# Reading an antibody interface with a Moorella DUF2007 protein

The starting design was an antibody Fv, modelled with loops from both chains resting against a largely helical face of its target, a DUF2007 domain-containing protein from Moorella. All structures and outcomes here were computed rather than measured, and real binding may differ.

Target sequence: MPDQWVTVAVRDWIEAQLIKGLLESSGFLVRLQAEPLGKVYGLTVSPMGMVLIQVPESLAEQARTLLAAEKGEETSGAG

Starting design: VH: QVQLVQSGAEVKKPGASVKVSCKASGYTFTKYVMNWMRQAPGQGLEWMGWILPKNGYTTYADKFQGRVTFTLDTSISTAYMELSRLRSDDTAVYYCARAPGGYSRTFELDIWGQGTLVTVSS VL: DVVMTQSPLSLPVTLGQPASISCRSSQSILHEYGQTQLHWYLQKPGQSPQLLIYEVSNRFSGVPDRFSGSGSGTDFTLKISRVEAEDVGVYYCMQFVDGRITFGQGTKLEIK

Predicted starting complex, target first:
Amino acid sequence: MPDQWVTVAVRDWIEAQLIKGLLESSGFLVRLQAEPLGKVYGLTVSPMGMVLIQVPESLAEQARTLLAAEKGEETSGAG
Amino acid sequence: QVQLVQSGAEVKKPGASVKVSCKASGYTFTKYVMNWMRQAPGQGLEWMGWILPKNGYTTYADKFQGRVTFTLDTSISTAYMELSRLRSDDTAVYYCARAPGGYSRTFELDIWGQGTLVTVSS
Amino acid sequence: DVVMTQSPLSLPVTLGQPASISCRSSQSILHEYGQTQLHWYLQKPGQSPQLLIYEVSNRFSGVPDRFSGSGSGTDFTLKISRVEAEDVGVYYCMQFVDGRITFGQGTKLEIK
Repeated sequence: MPDQWVTVAVRDWIEAQLIKGLLESSGFLVRLQAEPLGKVYGLTVSPMGMVLIQVPESLAEQARTLLAAEKGEETSGAG
Repeated sequence: QVQLVQSGAEVKKPGASVKVSCKASGYTFTKYVMNWMRQAPGQGLEWMGWILPKNGYTTYADKFQGRVTFTLDTSISTAYMELSRLRSDDTAVYYCARAPGGYSRTFELDIWGQGTLVTVSS
Repeated sequence: DVVMTQSPLSLPVTLGQPASISCRSSQSILHEYGQTQLHWYLQKPGQSPQLLIYEVSNRFSGVPDRFSGSGSGTDFTLKISRVEAEDVGVYYCMQFVDGRITFGQGTKLEIK
């Protein structure tokens, strides 16, 4: 069965790109999807500002764990 | 006045590590992404990675993955870059520079530190 | 990885004459719902780089209007309408896509 894309975070456009960079440097496959409402109205990551950060379903819990661990440390990459 | 002030020049032997500091002043430290670049003598700029002070997330350029570590001390608005297992071709001027975070739609490096020369020689 | 290629790498110019620097990306950096993150920097001799142009065509605060940027997709250009002595240095283009930054090799502008 093909692995489905699932959302692991929702961020504004710049931060979504930063998180894509973080996840890809850790070996994840990542897709960014504009929030459907913003895309429908032709807005770039709209005033609501949201981009869906997606990974294959089989990797989702690992991605969420990485994002939670990085958020909990004063310095990322230490260690 | 917005500024980034880096630690002084370092001389290191191959195999050692170096830790360069970058102290920010005049702005809200957690609203900007700190980037690190280097420039070998007579060469162009090379991006090493960034750290997001808001939450500590990092990305390292592939070339430096495994050798570089970015850290922060937010209580003194200071970012650090540590490069380990130094080689002679790590001799360069190291720069910190900020880019807008979060709510901005741009990611330009608008303020740069003065640079820190690291010389690696036997 | 996006590679940024500048040309020329060395640019001797007569004072008062125009100069043009090309920057080409290995793949389109056009974004479907964001501004193209293509920026230009000048590093004067002995100094840190300084921002000149952000998002292709916007002059940063304090940058003279003789500097202009243009382009889209993979092809970008920085122009100086009349070169002055203070314009000497190395010019870099920079891109940001997918959380990563790449600089061009640099173009050294000199007065001949």

Binder residues carry H: for the heavy chain or L: for the light chain, and target residues have no prefix. Numbering runs sequentially along each chain.

In the starting model, H:W50, H:F107 and L:F96 gathered around the target's L18, while H:Y57 lay on a neighbouring hydrophobic patch. CDR-L3 made backbone hydrogen bonds to Q17, and CDR-L1 reached W13, A34 and V45. Salt bridges joined H:K54 to E15 and L:D98 to K20. Each mutant was built on the current lead, initially this design, and compared with it.

## CDR-H2 along the helical face

H:W50N replaced the tryptophan resting on L18 with a small polar residue. The prediction was that this would compromise binding. No reliable pose emerged, but asparagine probably could not cover the leucine as the broad indole ring had.

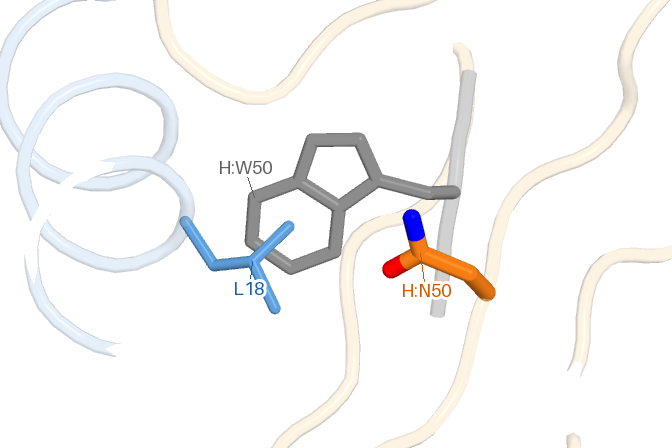
H:W50N beside target L18, with the old side chain in gray, the new one in orange and the target in blue. Each close-up shows one of several predicted models, with close polar atoms joined by dashes; the text goes by what most predictions agree on, which may be fewer bonds.

H:Y57N removed a tyrosine that lay against I19, L22, L67 and E70 and hydrogen-bonded to the L67 backbone. It rendered the Fv a weaker binder in the model. The mutant could not be placed with confidence, though losing a ring that spanned several hydrophobic residues was a plausible cause.

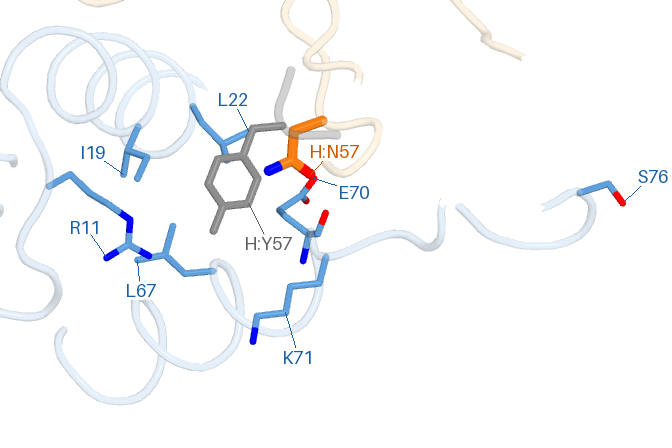
H:Y57N among target residues including I19, L22, L67 and E70.

H:T59Y enlarged a threonine that touched G21 and hydrogen-bonded to the backbones of G21 and L22. Modelling suggested that the binder retained about the same affinity. The tyrosine leaned on G21 and S25, perhaps making up for the lost hydrogen bonds. Elsewhere, E24 paired with L:R100 but also approached the negative L:D98.

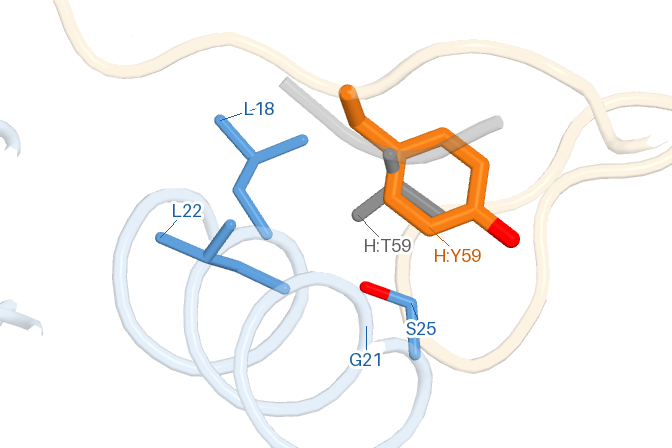
H:T59Y with target L18, G21, L22 and S25.

Next door, H:T58S trimmed a methyl group from a residue that only grazed L22. This mutant was expected to bind about as well as the current lead. Serine grazed L22 too, suggesting that the methyl had contributed little. The starting design remained the lead.

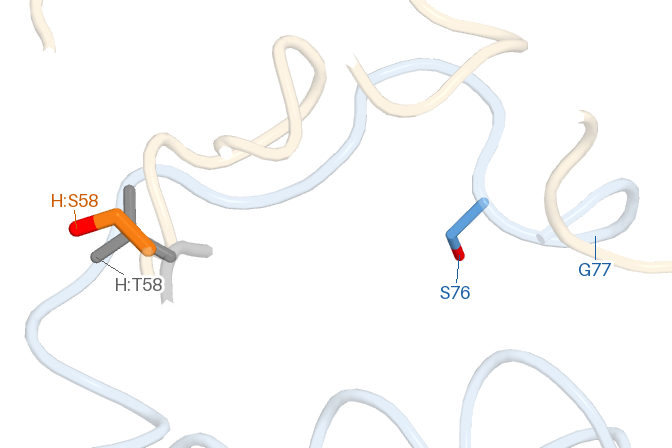
H:T58S with target S76 and G77.

## Across the heavy-chain loops

In CDR-H3, H:R105Y exchanged an arginine that hydrogen-bonded to T44 for a tyrosine. Predicted affinity fell. Without a dependable pose the reason stayed uncertain, but a rigid, neutral ring may have been a poor substitute for arginine's flexible reach toward this target loop.

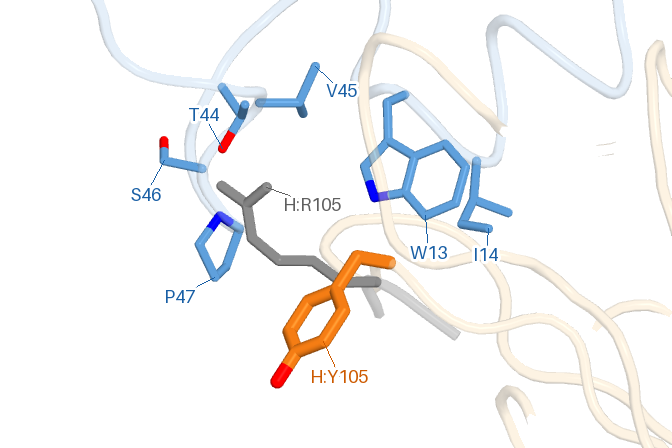
H:R105Y with target W13, I14 and the stretch from T44 to P47.

H:W50L and H:R105H together altered the residues contacting L18 and T44. With both in place, binding would probably be severely compromised. The model settled on no convincing arrangement. Both replacements had less reach than the originals, but their shares of the loss could not be separated.

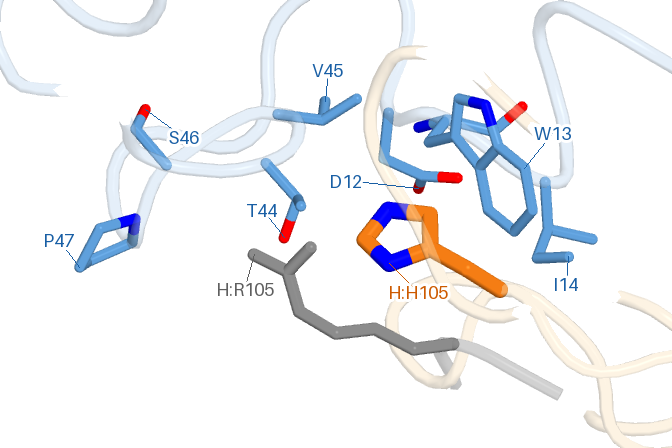
H:R105H, with the mutant laid onto the earlier design's pose, near target D12 to I14 and T44 to P47.

H:T59S returned to the threonine bonded to the G21 and L22 backbones, this time keeping a small hydroxyl side chain. It left predicted binding essentially unchanged. Serine only brushed those residues, while L:Y33 gained contact with Q33 and hydrogen bonds to the backbones of target L32 and A34. With both larger and smaller residues tolerated, the threonine's bonds appeared dispensable.

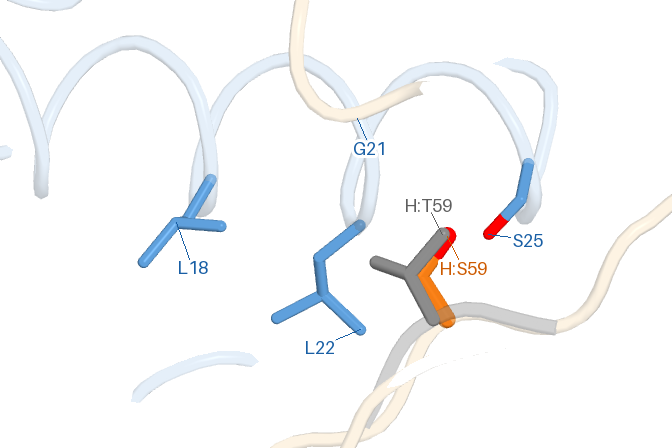
H:T59S with target L18, G21, L22 and S25.

H:N55R put a long, positive side chain in place of an asparagine that rested on K71. Modelling suggested a gain in affinity, and this mutant became the current lead. The arginine formed a salt bridge with E15, which probably outweighed its closeness to the positive R11 and K71. Elsewhere, L:Q35 met W13, L:D98 drew near the like-charged E24, and H:T59 lost its bond to G21.

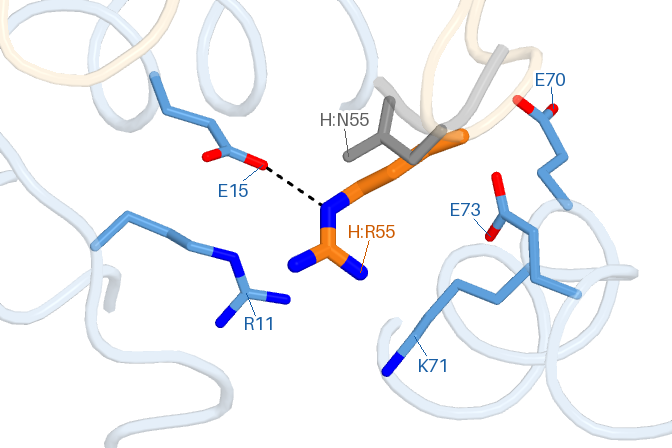
H:N55R among target R11, E15, E70, K71 and E73.

H:F107S took away the phenyl ring lying against I14 and L18. The mutant was expected to fall far short of the current lead in binding. It gave no trustworthy pose, but serine presumably left these two hydrophobic side chains, a helical turn apart, poorly covered.

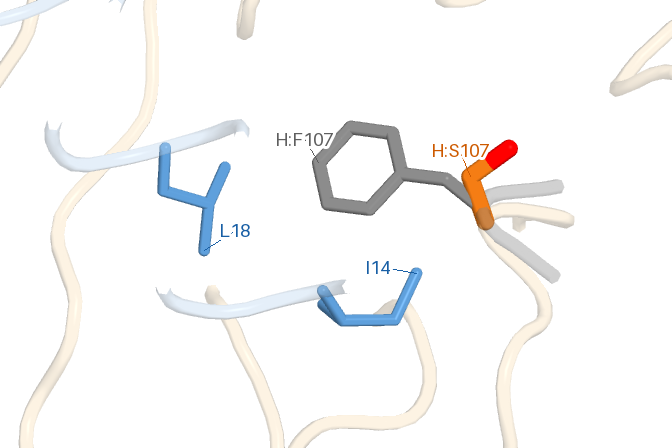
H:F107S beside target I14 and L18.

## The light-chain loops and the rim

L:G34T and L:G99A added side chains to two glycines, the first skimming T44 and the second sharing a backbone-to-backbone hydrogen bond with Q17. Computed affinity dropped. L:T34 reached W13, but L:A99 made only faint contacts, and both it and L:D98 lacked the earlier backbone bonds to Q17. H:Y57 also lost its packing against L67. The added methyl may have disturbed the close fit of CDR-L3, although neither substitution was tested alone.

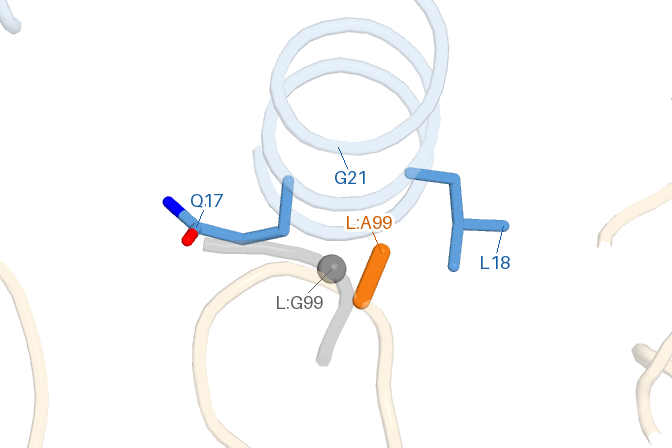
L:G99A with target Q17, L18 and G21.

H:Y103F removed a hydroxyl from a residue in slight contact with D12, and L:E32Q neutralized a glutamate at the fringe of target L32 and Q33. Together they were predicted to leave binding much as it was, and neither was kept. The pose shifted and neither new residue held a consistent contact, so they seemed to offer the target little.

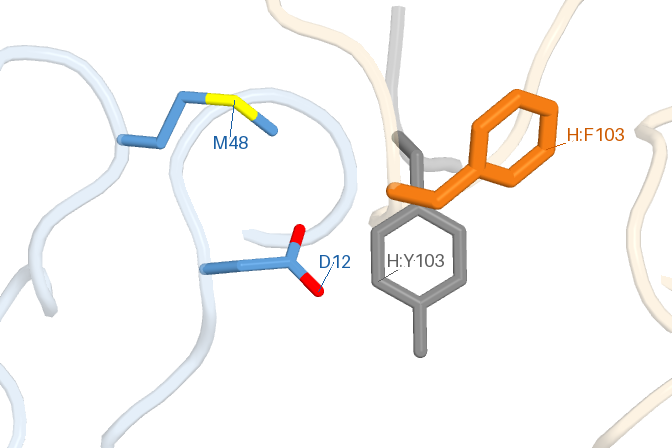
H:Y103F with target D12 and M48.

L:E32I gave that same glutamate position, barely in reach of target L32 and Q33, a branched hydrophobic side chain. It made the Fv a stronger predicted binder and was carried forward alongside H:N55R. The isoleucine settled against A34 and V51, while neighbouring L:Y33 gained contact with G49 and a hydrogen bond to the M50 backbone. This nonpolar patch on the target's strands apparently suited a hydrocarbon better than a charge.

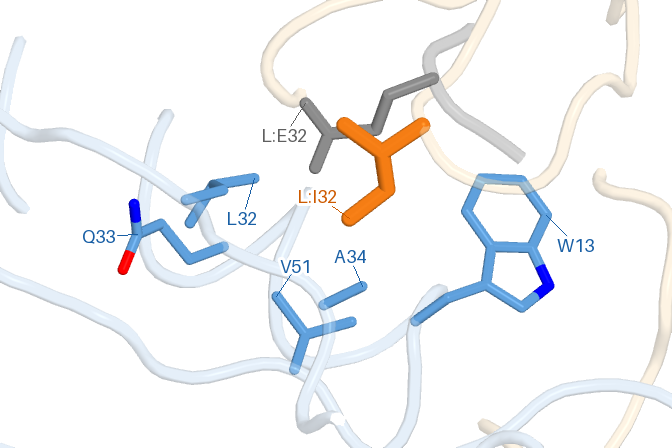
L:E32I with target W13, L32, Q33, A34 and V51.

## Around I14, E15 and Q17

H:F107R introduced a positive charge where phenylalanine covered I14 and L18. Modelling indicated a large loss of affinity, with no reliable placement of the binder. Since small serine and long arginine had both fared badly, the site seemed to need a nonpolar surface that bulk alone could not supply.

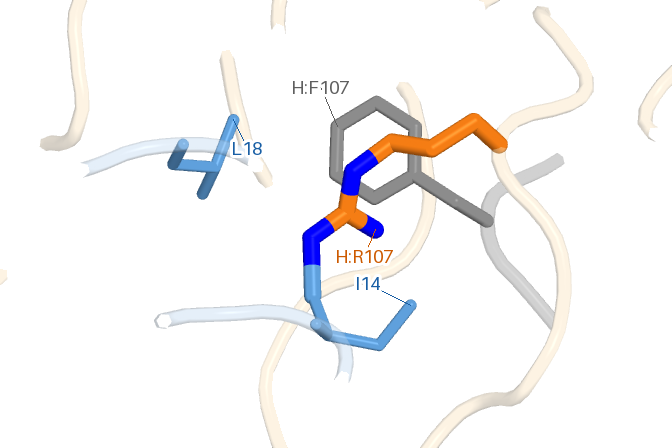
H:F107R beside target I14 and L18.

H:R55S shortened the arginine, which in the current lead lay against E15, formed salt bridges with E15 and E70, and sat near R11. This mutant was expected to bind far more weakly than the lead. Serine scarcely reached E70 and K71, and H:S104 lost its backbone hydrogen bond to W13, although H:Y103 gained contact with D12. Like the original asparagine, serine probably lacked the length and charge to engage the glutamates.

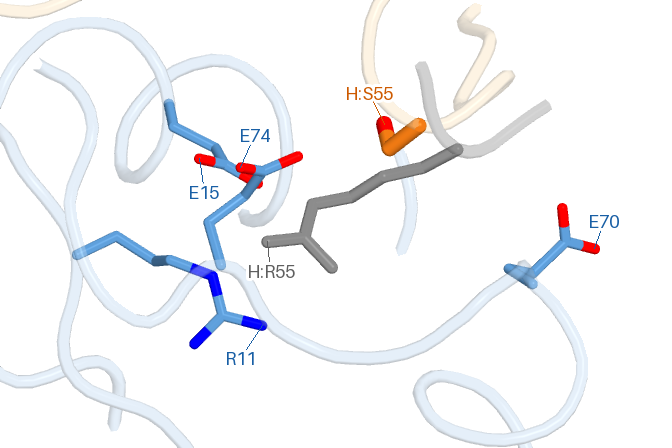
H:R55S among target R11, E15, E70 and E74.

H:T106S and L:V97K changed two marginal contacts, a threonine brushing W13 and I14 and a valine brushing Q17. Predicted affinity rose, and both joined the current lead. The new residues were just as marginal, so their own contacts did not explain the gain. H:Y103, however, now made a backbone hydrogen bond to D12 and lay against V45 and S46, while L:I32 let go of A34. A subtle resettling of CDR-H3 was possible, but neither substitution could be credited alone.

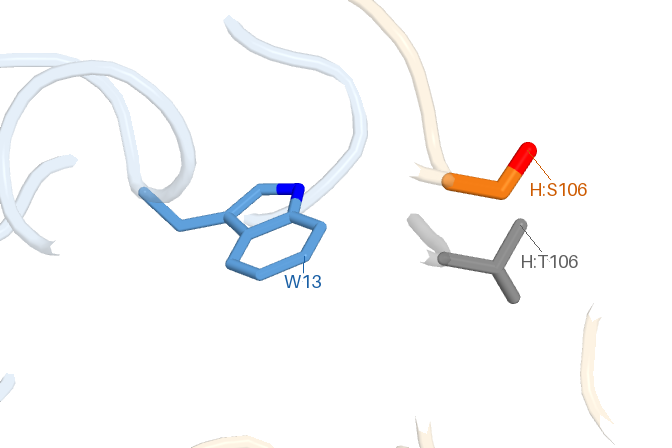
H:T106S beside target W13.

H:G101E placed an acid at a glycine that skirted I14 and E15, while L:F96I replaced the ring pressed against W13, Q17 and L18. The pair was predicted to weaken binding greatly and was not kept. The binder's position was unresolved. Crowding or repulsion near E15 could have been responsible, as could the loss of the ring.

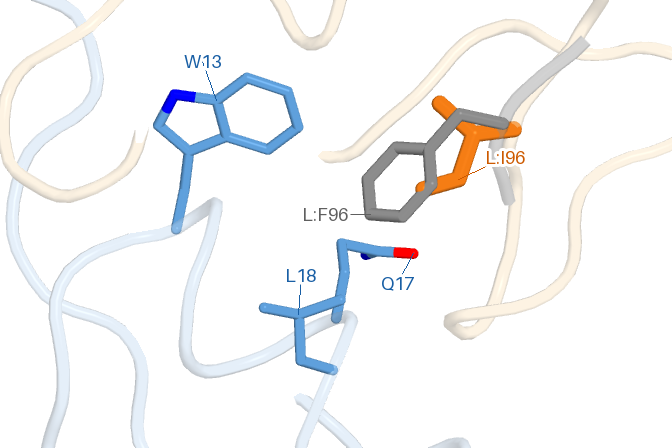
L:F96I with target W13, Q17 and L18.

## The interface as a whole

The best design overall carried H:N55R, H:T106S, L:E32I and L:V97K. Its predicted binding was far better than that of the start, and its interface was modelled with moderate confidence.

Final design: VH: QVQLVQSGAEVKKPGASVKVSCKASGYTFTKYVMNWMRQAPGQGLEWMGWILPKRGYTTYADKFQGRVTFTLDTSISTAYMELSRLRSDDTAVYYCARAPGGYSRSFELDIWGQGTLVTVSS VL: DVVMTQSPLSLPVTLGQPASISCRSSQSILHIYGQTQLHWYLQKPGQSPQLLIYEVSNRFSGVPDRFSGSGSGTDFTLKISRVEAEDVGVYYCMQFKDGRITFGQGTKLEIK

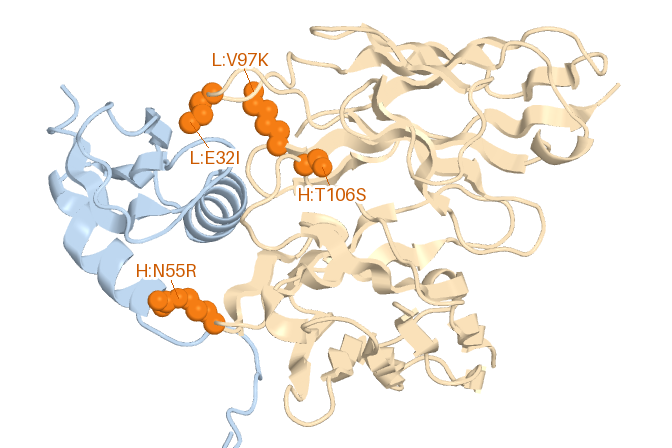
The whole final complex, with the target in pale blue, the binder in pale orange and the side chains that differ from the start as orange spheres.

The predictions favored aromatic cover for the target's hydrophobic helical face: H:W50 on L18, H:F107 on I14 and L18, and H:Y57 on I19, L22 and L67. L:F96 probably belonged in that group, and L:G99 appeared to suit the close backbone approach to Q17, though both were changed only in pairs.

Around this core, the models preferred a hydrophobic residue at L:32 near V51, arginine at H:105 beside the target loop, and a long, positive side chain at H:55 near E15 and E70. The salt bridges from H:R55 were absent in the final model, so that explanation remained tentative. H:S106 and L:K97 were favored as a pair, while H:58 and H:59 tolerated the changes tried. Above all, the predictions argued against shortening H:R55 or replacing the core rings with polar or charged side chains.